Designing a minibinder against a putative TetR family transcriptional regulator

The target, a putative TetR family transcriptional regulator: MTGISATMPPRRNGRPRREDAARKIVQLLDTAAEIFIRDGYAGASIDRIAAAAGVGKPTIYARFGSKANLLKMVIEHILENRLVAIDDRITACTAEEGLKEQLANIITASTEPMFVGIFRLFLTEANNFPEIFAAFHSTTELQSKRLLIEHLARHREFDSLKASREETAGILLDMVSALVVMTSVRSDSHQTLSARQEASRIVDVILHGLLPAQIPSP

The starting binder, 64 residues long: SRELRRAVVLYLMEYARDLAEVFLRIFGRSESPRSIEEVAEQIVRFQLSSDPELADLYEEIMRE

Predicted structure:
């Protein structure tokens, strides 16, 4: 029942409550994420993570086994947080503005600093963690694609699109992935468009073919 | 770092070929056929247009 073997002081009646144990693990994973993002994989130490999280080093080893497996669990935690963070309530009055709003909500969740920080870590560590990177990418895509497909299916205005709903959602998300990649290396002094402005650019290009003149016109 | 930014641009170039195939199916008309390579370059330039530093780096890479 406790998915975690962390040693915590017993509560009244001799054992910790499951909510308290789960909360401690979430705190540990958040702390570890910050340290991995700040210091990189090689620069992150179990000692520093343990100290920052307020737990013993043996607790981390008993629970996670290794720094590599701790990284894996941090990434899964970040993905769970992203899933919860994507707002799927759409308030726009038109189908196209609703698509822009849904994509903007996906962009907002995907450009959250902790998510971008993990992505930047993968750009530097891809050869060391190929299976984790593949899972990170595919899980991120699945989380977002379902919402876009549901929106496209809800509105008849999209029935005339040449691409399938899955293909349309896929290319929209490929454009978001490019934005996340660019954000991961962006200078702190660089000003960027809002999530809504980026969503509008992407939807316009996909639905209306606004790419440079060298693409054939319908 | 510049090395990381270069890796990002190379990644986007590689990914753009898959997107170009989909884009040609959605928007392609027969009047002026385009190669996957030409469309992929247009896709990368569109993606990078909001980031002048990466756009400049892309153009440097294309001249190599």
């Amino acid at each position: 029942m406790t998915g975690i073997s962390a040693t915590m002081p017993p509560r009244r009646n001799g054992r910790p409550r499951r909510e308290d144990a789960a909360r401690k693990i979430v705190q540990l994973l958040d702390t570890a994420a910050e340290i991995f993002i700040r210091d990189g994989y090689a620069g992150a130490s179990i000692d520093r993570i343990a100290a920052a999280a307020g737990v013993g080093k043996p607790t981390i080893y008993a629970r996670f086994g290794s720094k590599a497996n701790l990284l894996k669990m941090v990434i899964e935690h970040i993905l769970e947080n992203r899933l919860v963070a994507i707002d799927d309530r759409i308030t726009a009055c038109t189908a196209e503005e609703g698509l822009k709003e849904q994509l903007a909500n996906i962009i907002t969740a995907s450009t959250e600093p902790m998510f971008v920080g993990i992505f930047r870590l993968f750009l530097t560590e891809a050869n060391n963690f190929p299976e984790i990177f593949a899972a990170f990418h595919s899980t991120t895509e699945l989380q977002s694609k379902r919402l876009l497909i549901e929106h496209l299916a809800r509105h008849r205005e999209f029935d005339s699109l040449k691409a399938s709903r899955e293909e349309t959602a896929g290319i929209l998300l490929d454009m978001v992935s490019a934005l996340v990649v660019m954000t991961s290396v962006r200078s702190d002094s660089h000003q960027t468009l809002s999530a809504r402005q980026e969503a509008s650019r992407i939807v316009d290009v996909i639905l209306h073919g606004l790419l440079p003149a060298q693409i054939p016109s319908p | 770092s510049r090395e990381l930014r270069r890796a990002v641009v190379l990644y986007l170039m590689e990914y753009a070929r898959d997107l170009a195939e989909v884009f040609l199916r959605i928007f392609g008309r027969s009047e002026s056929p385009r190669s996957i390579e030409e469309v992929a370059e247009q896709i990368v330039r569109f993606q990078l247009s909001s980031d002048p530093e990466l756009a400049d780096l892309y153009e440097e890479i294309m001249r190599e």

The site combines nonpolar helix residues, including Ile171, Met175, Met182 and Val205, with a loop around Leu211 and charged residues such as Asp174, Arg186 and Arg201. Here, residues numbered above 100 belong to the target, while lower numbers and all substitutions belong to the binder. Every structure and effect on binding is a computed estimate, not a measurement. Each trial modifies the parent sequence, the best design so far, and is compared with it.

The starting binder has no reliable pose, so no contacts can be assigned to Arg5 in helix 1 or Leu54 in helix 3. Is the R5Y, L54K variant predicted to be the better binder? No, it is predicted worse. Its pose is also uncertain, so contacts offer no explanation.

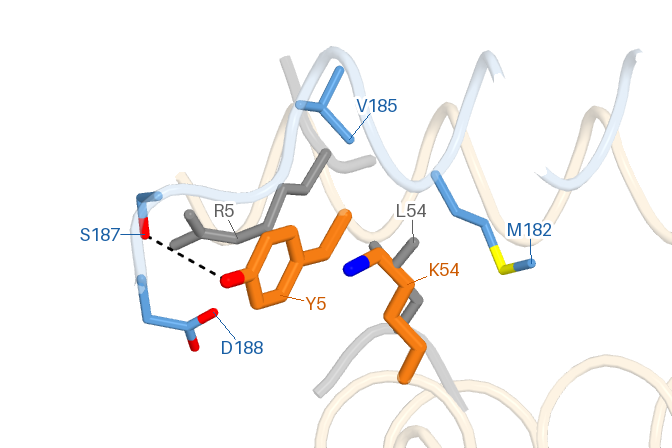
R5Y and L54K near Met182, Val185, Ser187 and Asp188, with old side chains gray, new ones orange and target residues blue. Each close-up shows one of several predicted models, with close polar atoms joined by dashes; only those that persist from model to model count as bonds in the text.

Does binding get worse or better with L12F in helix 1, R34A in a loop and L54Y? Worse, the prediction suggests, again without a dependable pose to interpret.

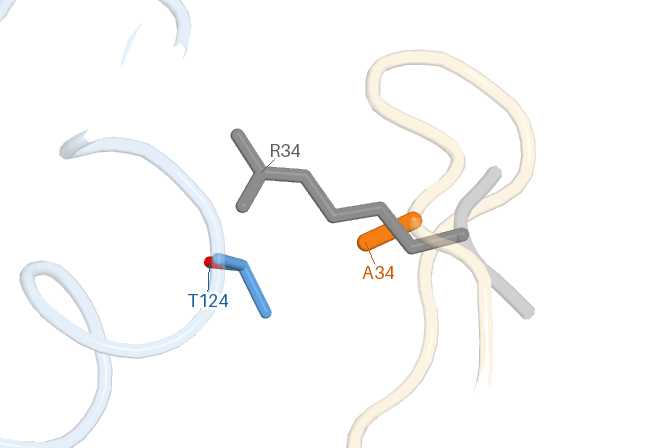
R34A near Thr124, with the old binder laid onto the new pose.

If F23M in helix 1 and Q42S in helix 2 are made, would you expect a stronger or weaker binder? Neither; predicted binding is comparable, and the binder's placement stays unresolved.

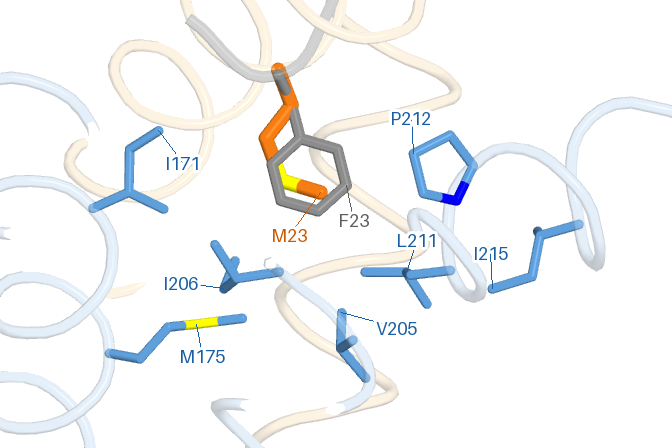
F23M near Ile171, Met175, Val205, Ile206 and Leu211.

True or false: R5F and E14D in helix 1, with R34E in the loop, change predicted binding very little. True. There is still no trustworthy pose, and the starting design remains the parent sequence.

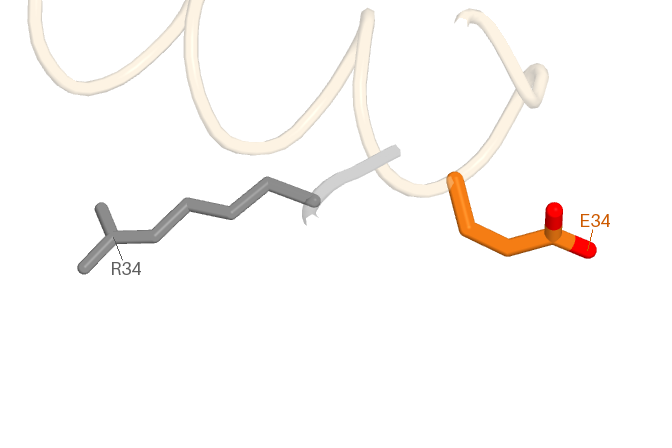
R34E, with the old binder laid onto the new pose and no target residue close enough to draw.

Leu19 and Phe23 sit in helix 1, without assignable contacts. Is the L19E, F23Y variant a weaker or stronger partner for the target? Far stronger, by prediction, and it becomes the parent sequence. A credible pose emerges, with Tyr23 against Val205, Ile206, Gly209 and Leu211, hydrogen bonding to the backbone of the last two. Glu19 lies against Ile171 and Asp174, despite sharing the latter's charge. The tyrosine's added hydroxyl plausibly fixes the ring against the target loop, though neither substitution is tested alone.

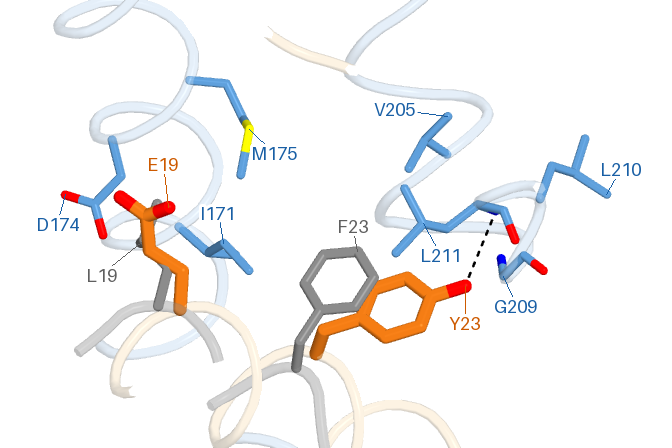
F23Y and L19E near Ile171, Asp174, Val205, Gly209 and Leu211.

Ile26 in helix 1 touches Ala163. In helix 2, Gln42 and Ile43 meet Leu211, and Gln42 also hydrogen bonds to the Ala213 backbone. Is the I26V, Q42F, I43M variant predicted to bind better? No, far worse. The pose shifts, putting Val26 on Ile171, Phe42 on Val205 and Leu211, and Met43 on Met175. Losing glutamine's hydrogen bond may contribute, but the three effects cannot be separated.

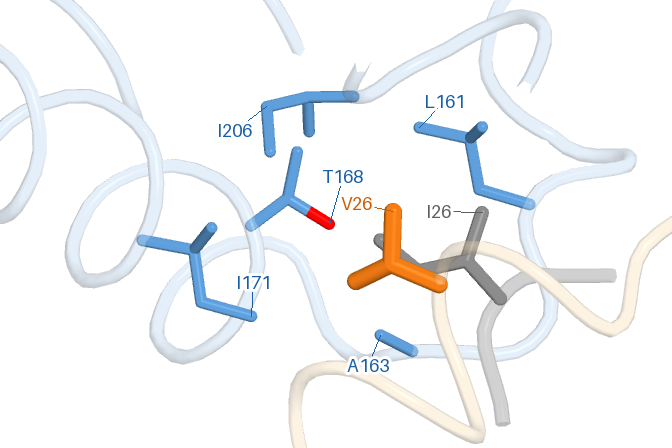
I26V near Leu161, Ala163, Thr168 and Ile171.

In helix 2, Phe46 nestles among Met175, Arg201, Ile202, Val205 and Leu211. Its backbone hydrogen bonds to Arg201, as does Ser49. Do F46E and S49P make binding worse or better? Much worse, in the prediction, and the pose becomes unreliable. A charge in a mostly nonpolar pocket and a proline in a helix are both plausible causes.

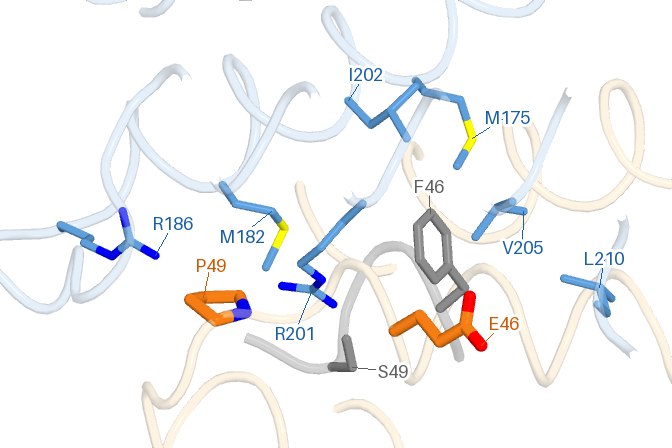
F46E and S49P near Met175, Arg201, Ile202 and Val205.

Leu12 rests on Ala178 and Met182, while Ser50, in a loop, grazes Thr192 and Glu198. With L12Y and S50N, would you expect a stronger or weaker binder? Weaker, as modelled. Tyr12 keeps only Ala178, Asn50 meets Leu193, and Arg34 loses its hydrogen bond to the Leu211 backbone. The losses may outweigh new hydrogen bonds from Tyr15 and Gln47.

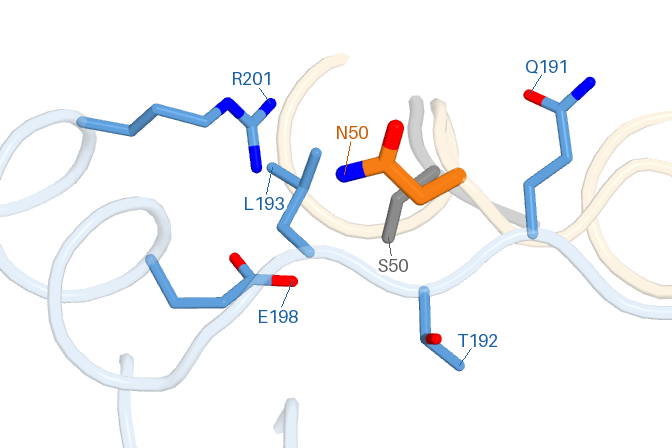
S50N near Thr192, Leu193, Glu198 and Arg201.

Tyr23 bonds to the target loop, and Gln47 in helix 2 touches Met175 and Ala178. True or false: Y23I with Q47M changes binding very little. False; predicted binding deteriorates sharply, leaving no dependable pose. Isoleucine has neither ring nor hydroxyl, which fits an anchoring role for Tyr23, although Q47M may share the blame.

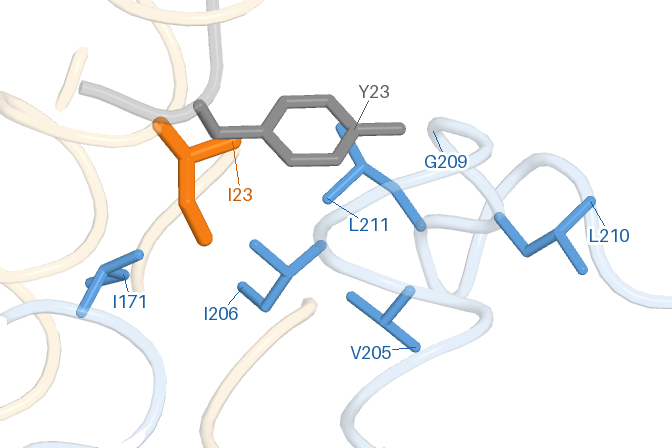
Y23I near Val205, Ile206, Gly209 and Leu211.

Phe46 occupies the pocket lined by Met175, Ile202, Val205 and Leu211. Is the F46D variant a weaker or stronger partner? Far weaker, by prediction, and the binder can no longer be placed with confidence. This trial isolates position 46. Aspartate is too short to fill the space and costly to strip of water, so the pocket probably needs nonpolar bulk.

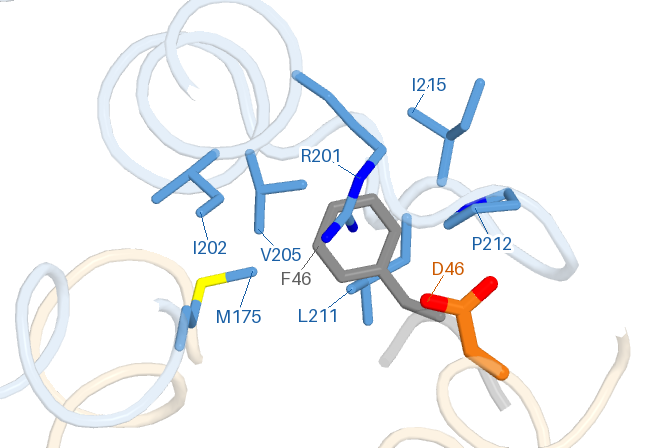
F46D near Met175, Arg201, Ile202, Val205 and Leu211.

Leu54 leans on Met182. Is the L54F variant predicted to be the better binder? Yes, and the substitution joins the parent sequence. Phe54 keeps Met182 and reaches Val185, although Leu4, Tyr11 and Tyr23 lose touch with Leu123, Val181 and Val205, respectively. The larger, wholly nonpolar side chain probably covers this patch better. The earlier L54Y is no clean comparison, since it adds a hydroxyl and comes with other substitutions in a binder without a settled pose.

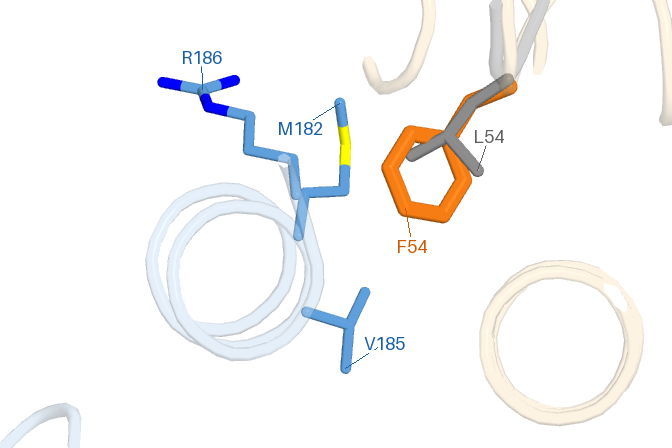
L54F near Met182, Val185 and Arg186.

Along helix 1, Arg5 brushes Val185, Tyr15 has no steady partner, and Phe27 lies on Leu207, His208 and Gly209. Does binding get worse or better with R5M, Y15K and F27H? Better, the prediction suggests, and all three are carried forward. Met5 meets Arg186, Lys15 forms a salt bridge with Asp174, and His27 keeps the old ring's contacts while hydrogen bonding to the backbone of Ile206 and Gly209. Glu53 also gains a salt bridge with Arg186, perhaps because Arg5 no longer repels that residue. Any of these could contribute.

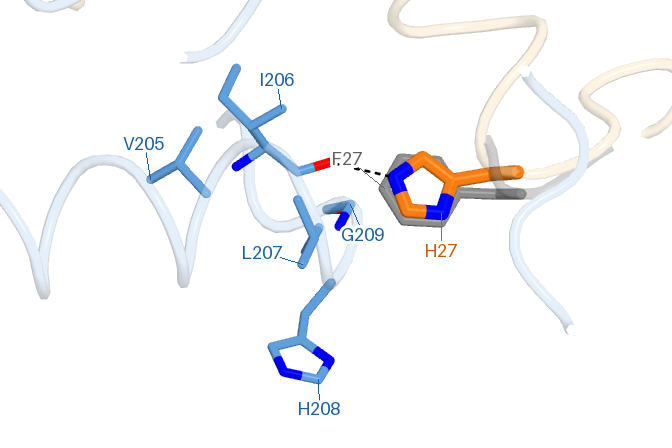
F27H near Ile206, Leu207, His208 and Gly209.

Met5 touches Arg186, the loop residue Asp51 pairs with its charge, and Phe46 fills the pocket beside Met175. Would you expect M5W, F46L and D51Q to give a stronger or weaker binder? Much weaker, as computed. Trp5 lies on Val185, Leu46 retains only Leu211, and Gln51 scarcely reaches Arg186. An underfilled pocket and a lost salt bridge are both likely costs.

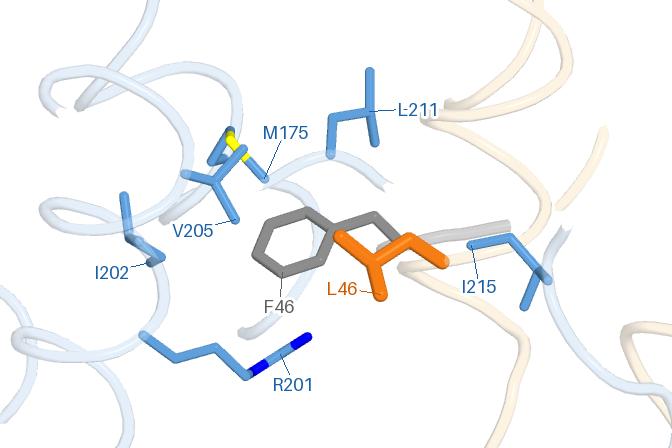
F46L near Met175, Ile202, Val205 and Leu211.

Leu12 touches Ala178, Lys15 pairs with Asp174, and Glu19 meets Ile171 and Asp174. True or false: L12E, K15M and E19D together change predicted binding very little. True, so the parent sequence stands. Glu12 and Asp19 keep their predecessors' partners, while Met15 makes no steady contact. The salt bridge seems dispensable, at least in this combination.

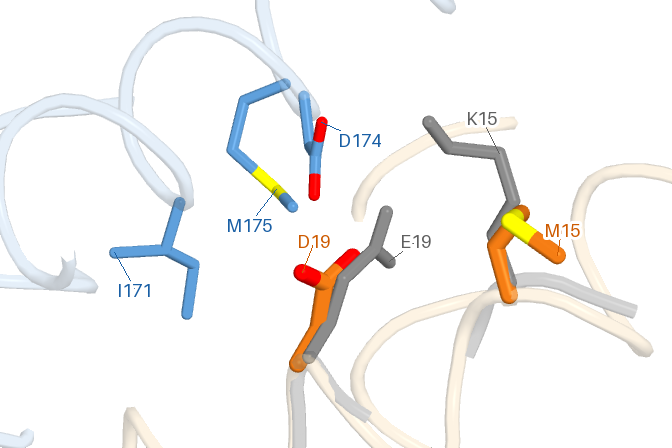
E19D and K15M near Ile171, Asp174 and Met175.

Arg45 in helix 2 rests on Ile215, Ser50 skims Met182 and Glu198, and Phe54 covers Met182, Val185 and Arg186. Is the R45W, S50Q, F54N variant a weaker or stronger partner? Weaker, it appears from the prediction. Trp45 adds Pro216 and Gln50 hydrogen bonds to Glu198, but Asn54 only grazes Met182. Uncovering that patch is the likeliest cost, given the result for L54F alone.

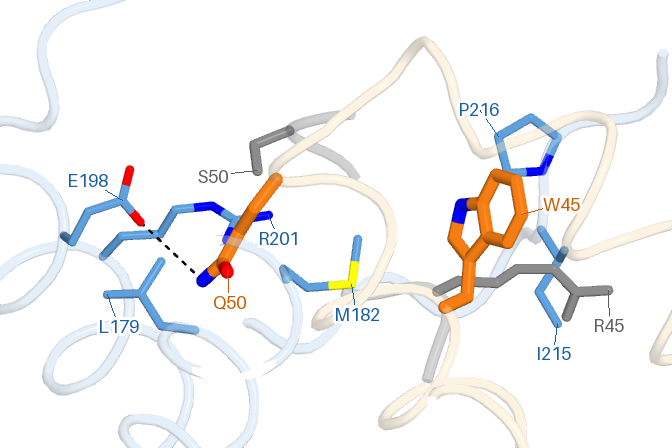
S50Q and R45W near Met182, Glu198, Ile215 and Pro216.

Leu4 in helix 1 touches Val185, Ile43 meets Met175 and Leu211, and Glu53 in helix 3 pairs with Arg186. Is the L4E, I43M, E53Y variant predicted to bind better? No, it is comparable and is not kept. Glu4 adds a salt bridge with Arg120 and Met43 also reaches Ile171 and Ile206, while Tyr53 touches Arg186 without the charge pairing. Gains and losses may cancel.

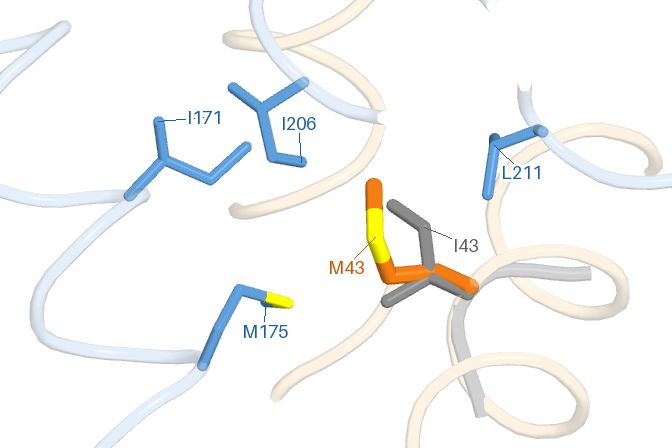
I43M near Ile171, Met175, Ile206 and Leu211.

Arg25 in helix 1 touches Ala163 and forms a salt bridge with Glu167. Does predicted binding get worse or better with R25V? Most likely neither, so Arg25 stays. Val25 keeps Ala163, Ile26 loses a backbone hydrogen bond with Lys162, and Glu19 and Tyr23 gain Met175 and Val205, respectively. Either the salt bridge adds little or the new packing offsets its loss.

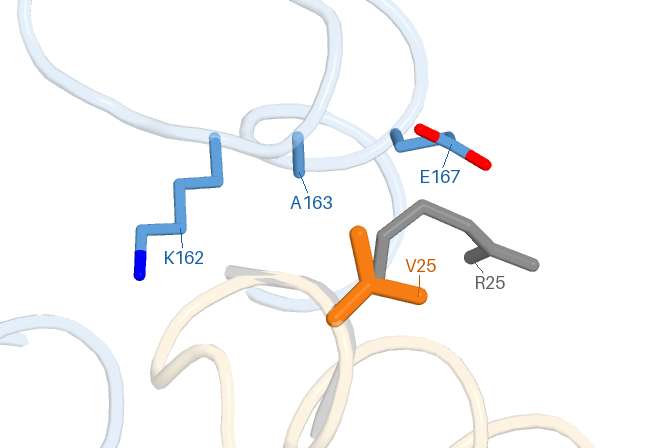
R25V near Lys162, Ala163 and Glu167.

The best design overall carries R5M, Y15K, L19E, F23Y, F27H and L54F: SRELMRAVVLYLMEKARDEAEVYLRIHGRSESPRSIEEVAEQIVRFQLSSDPEFADLYEEIMRE

It is predicted to bind far better than the start, with a confidently modelled interface.

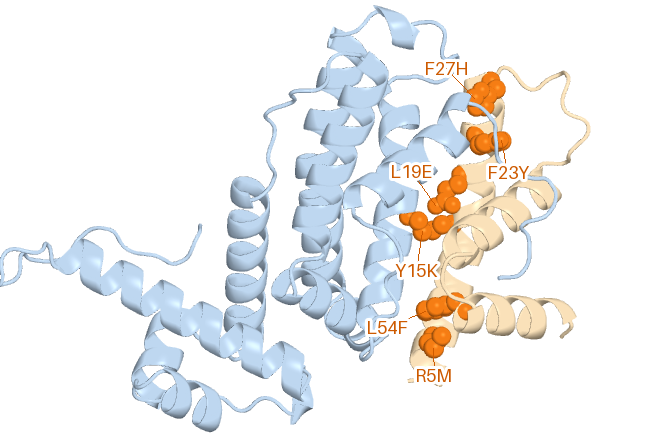
The whole final complex, with the target pale blue, the binder pale orange and side chains that differ from the start as orange spheres.

The predictions favor a large nonpolar ring at binder position 46, among Met175, Ile202, Val205 and Leu211, and another at 54, over Met182 and Val185. Single substitutions support both. They also favor tyrosine at 23 and perhaps histidine at 27, rings that both pack and hydrogen bond to the target backbone around Gly209. That evidence comes from combined substitutions, as does the support for Met5, Glu19, a hydrogen-bonding Gln42 and an acidic Asp51 facing Arg186.

The predictions argue against acidic or smaller side chains at 46, small polar ones at 54, and giving up the tyrosine at 23. The salt bridges from positions 15, 25 and 53 look more negotiable, since each disappears in a variant with comparable predicted binding.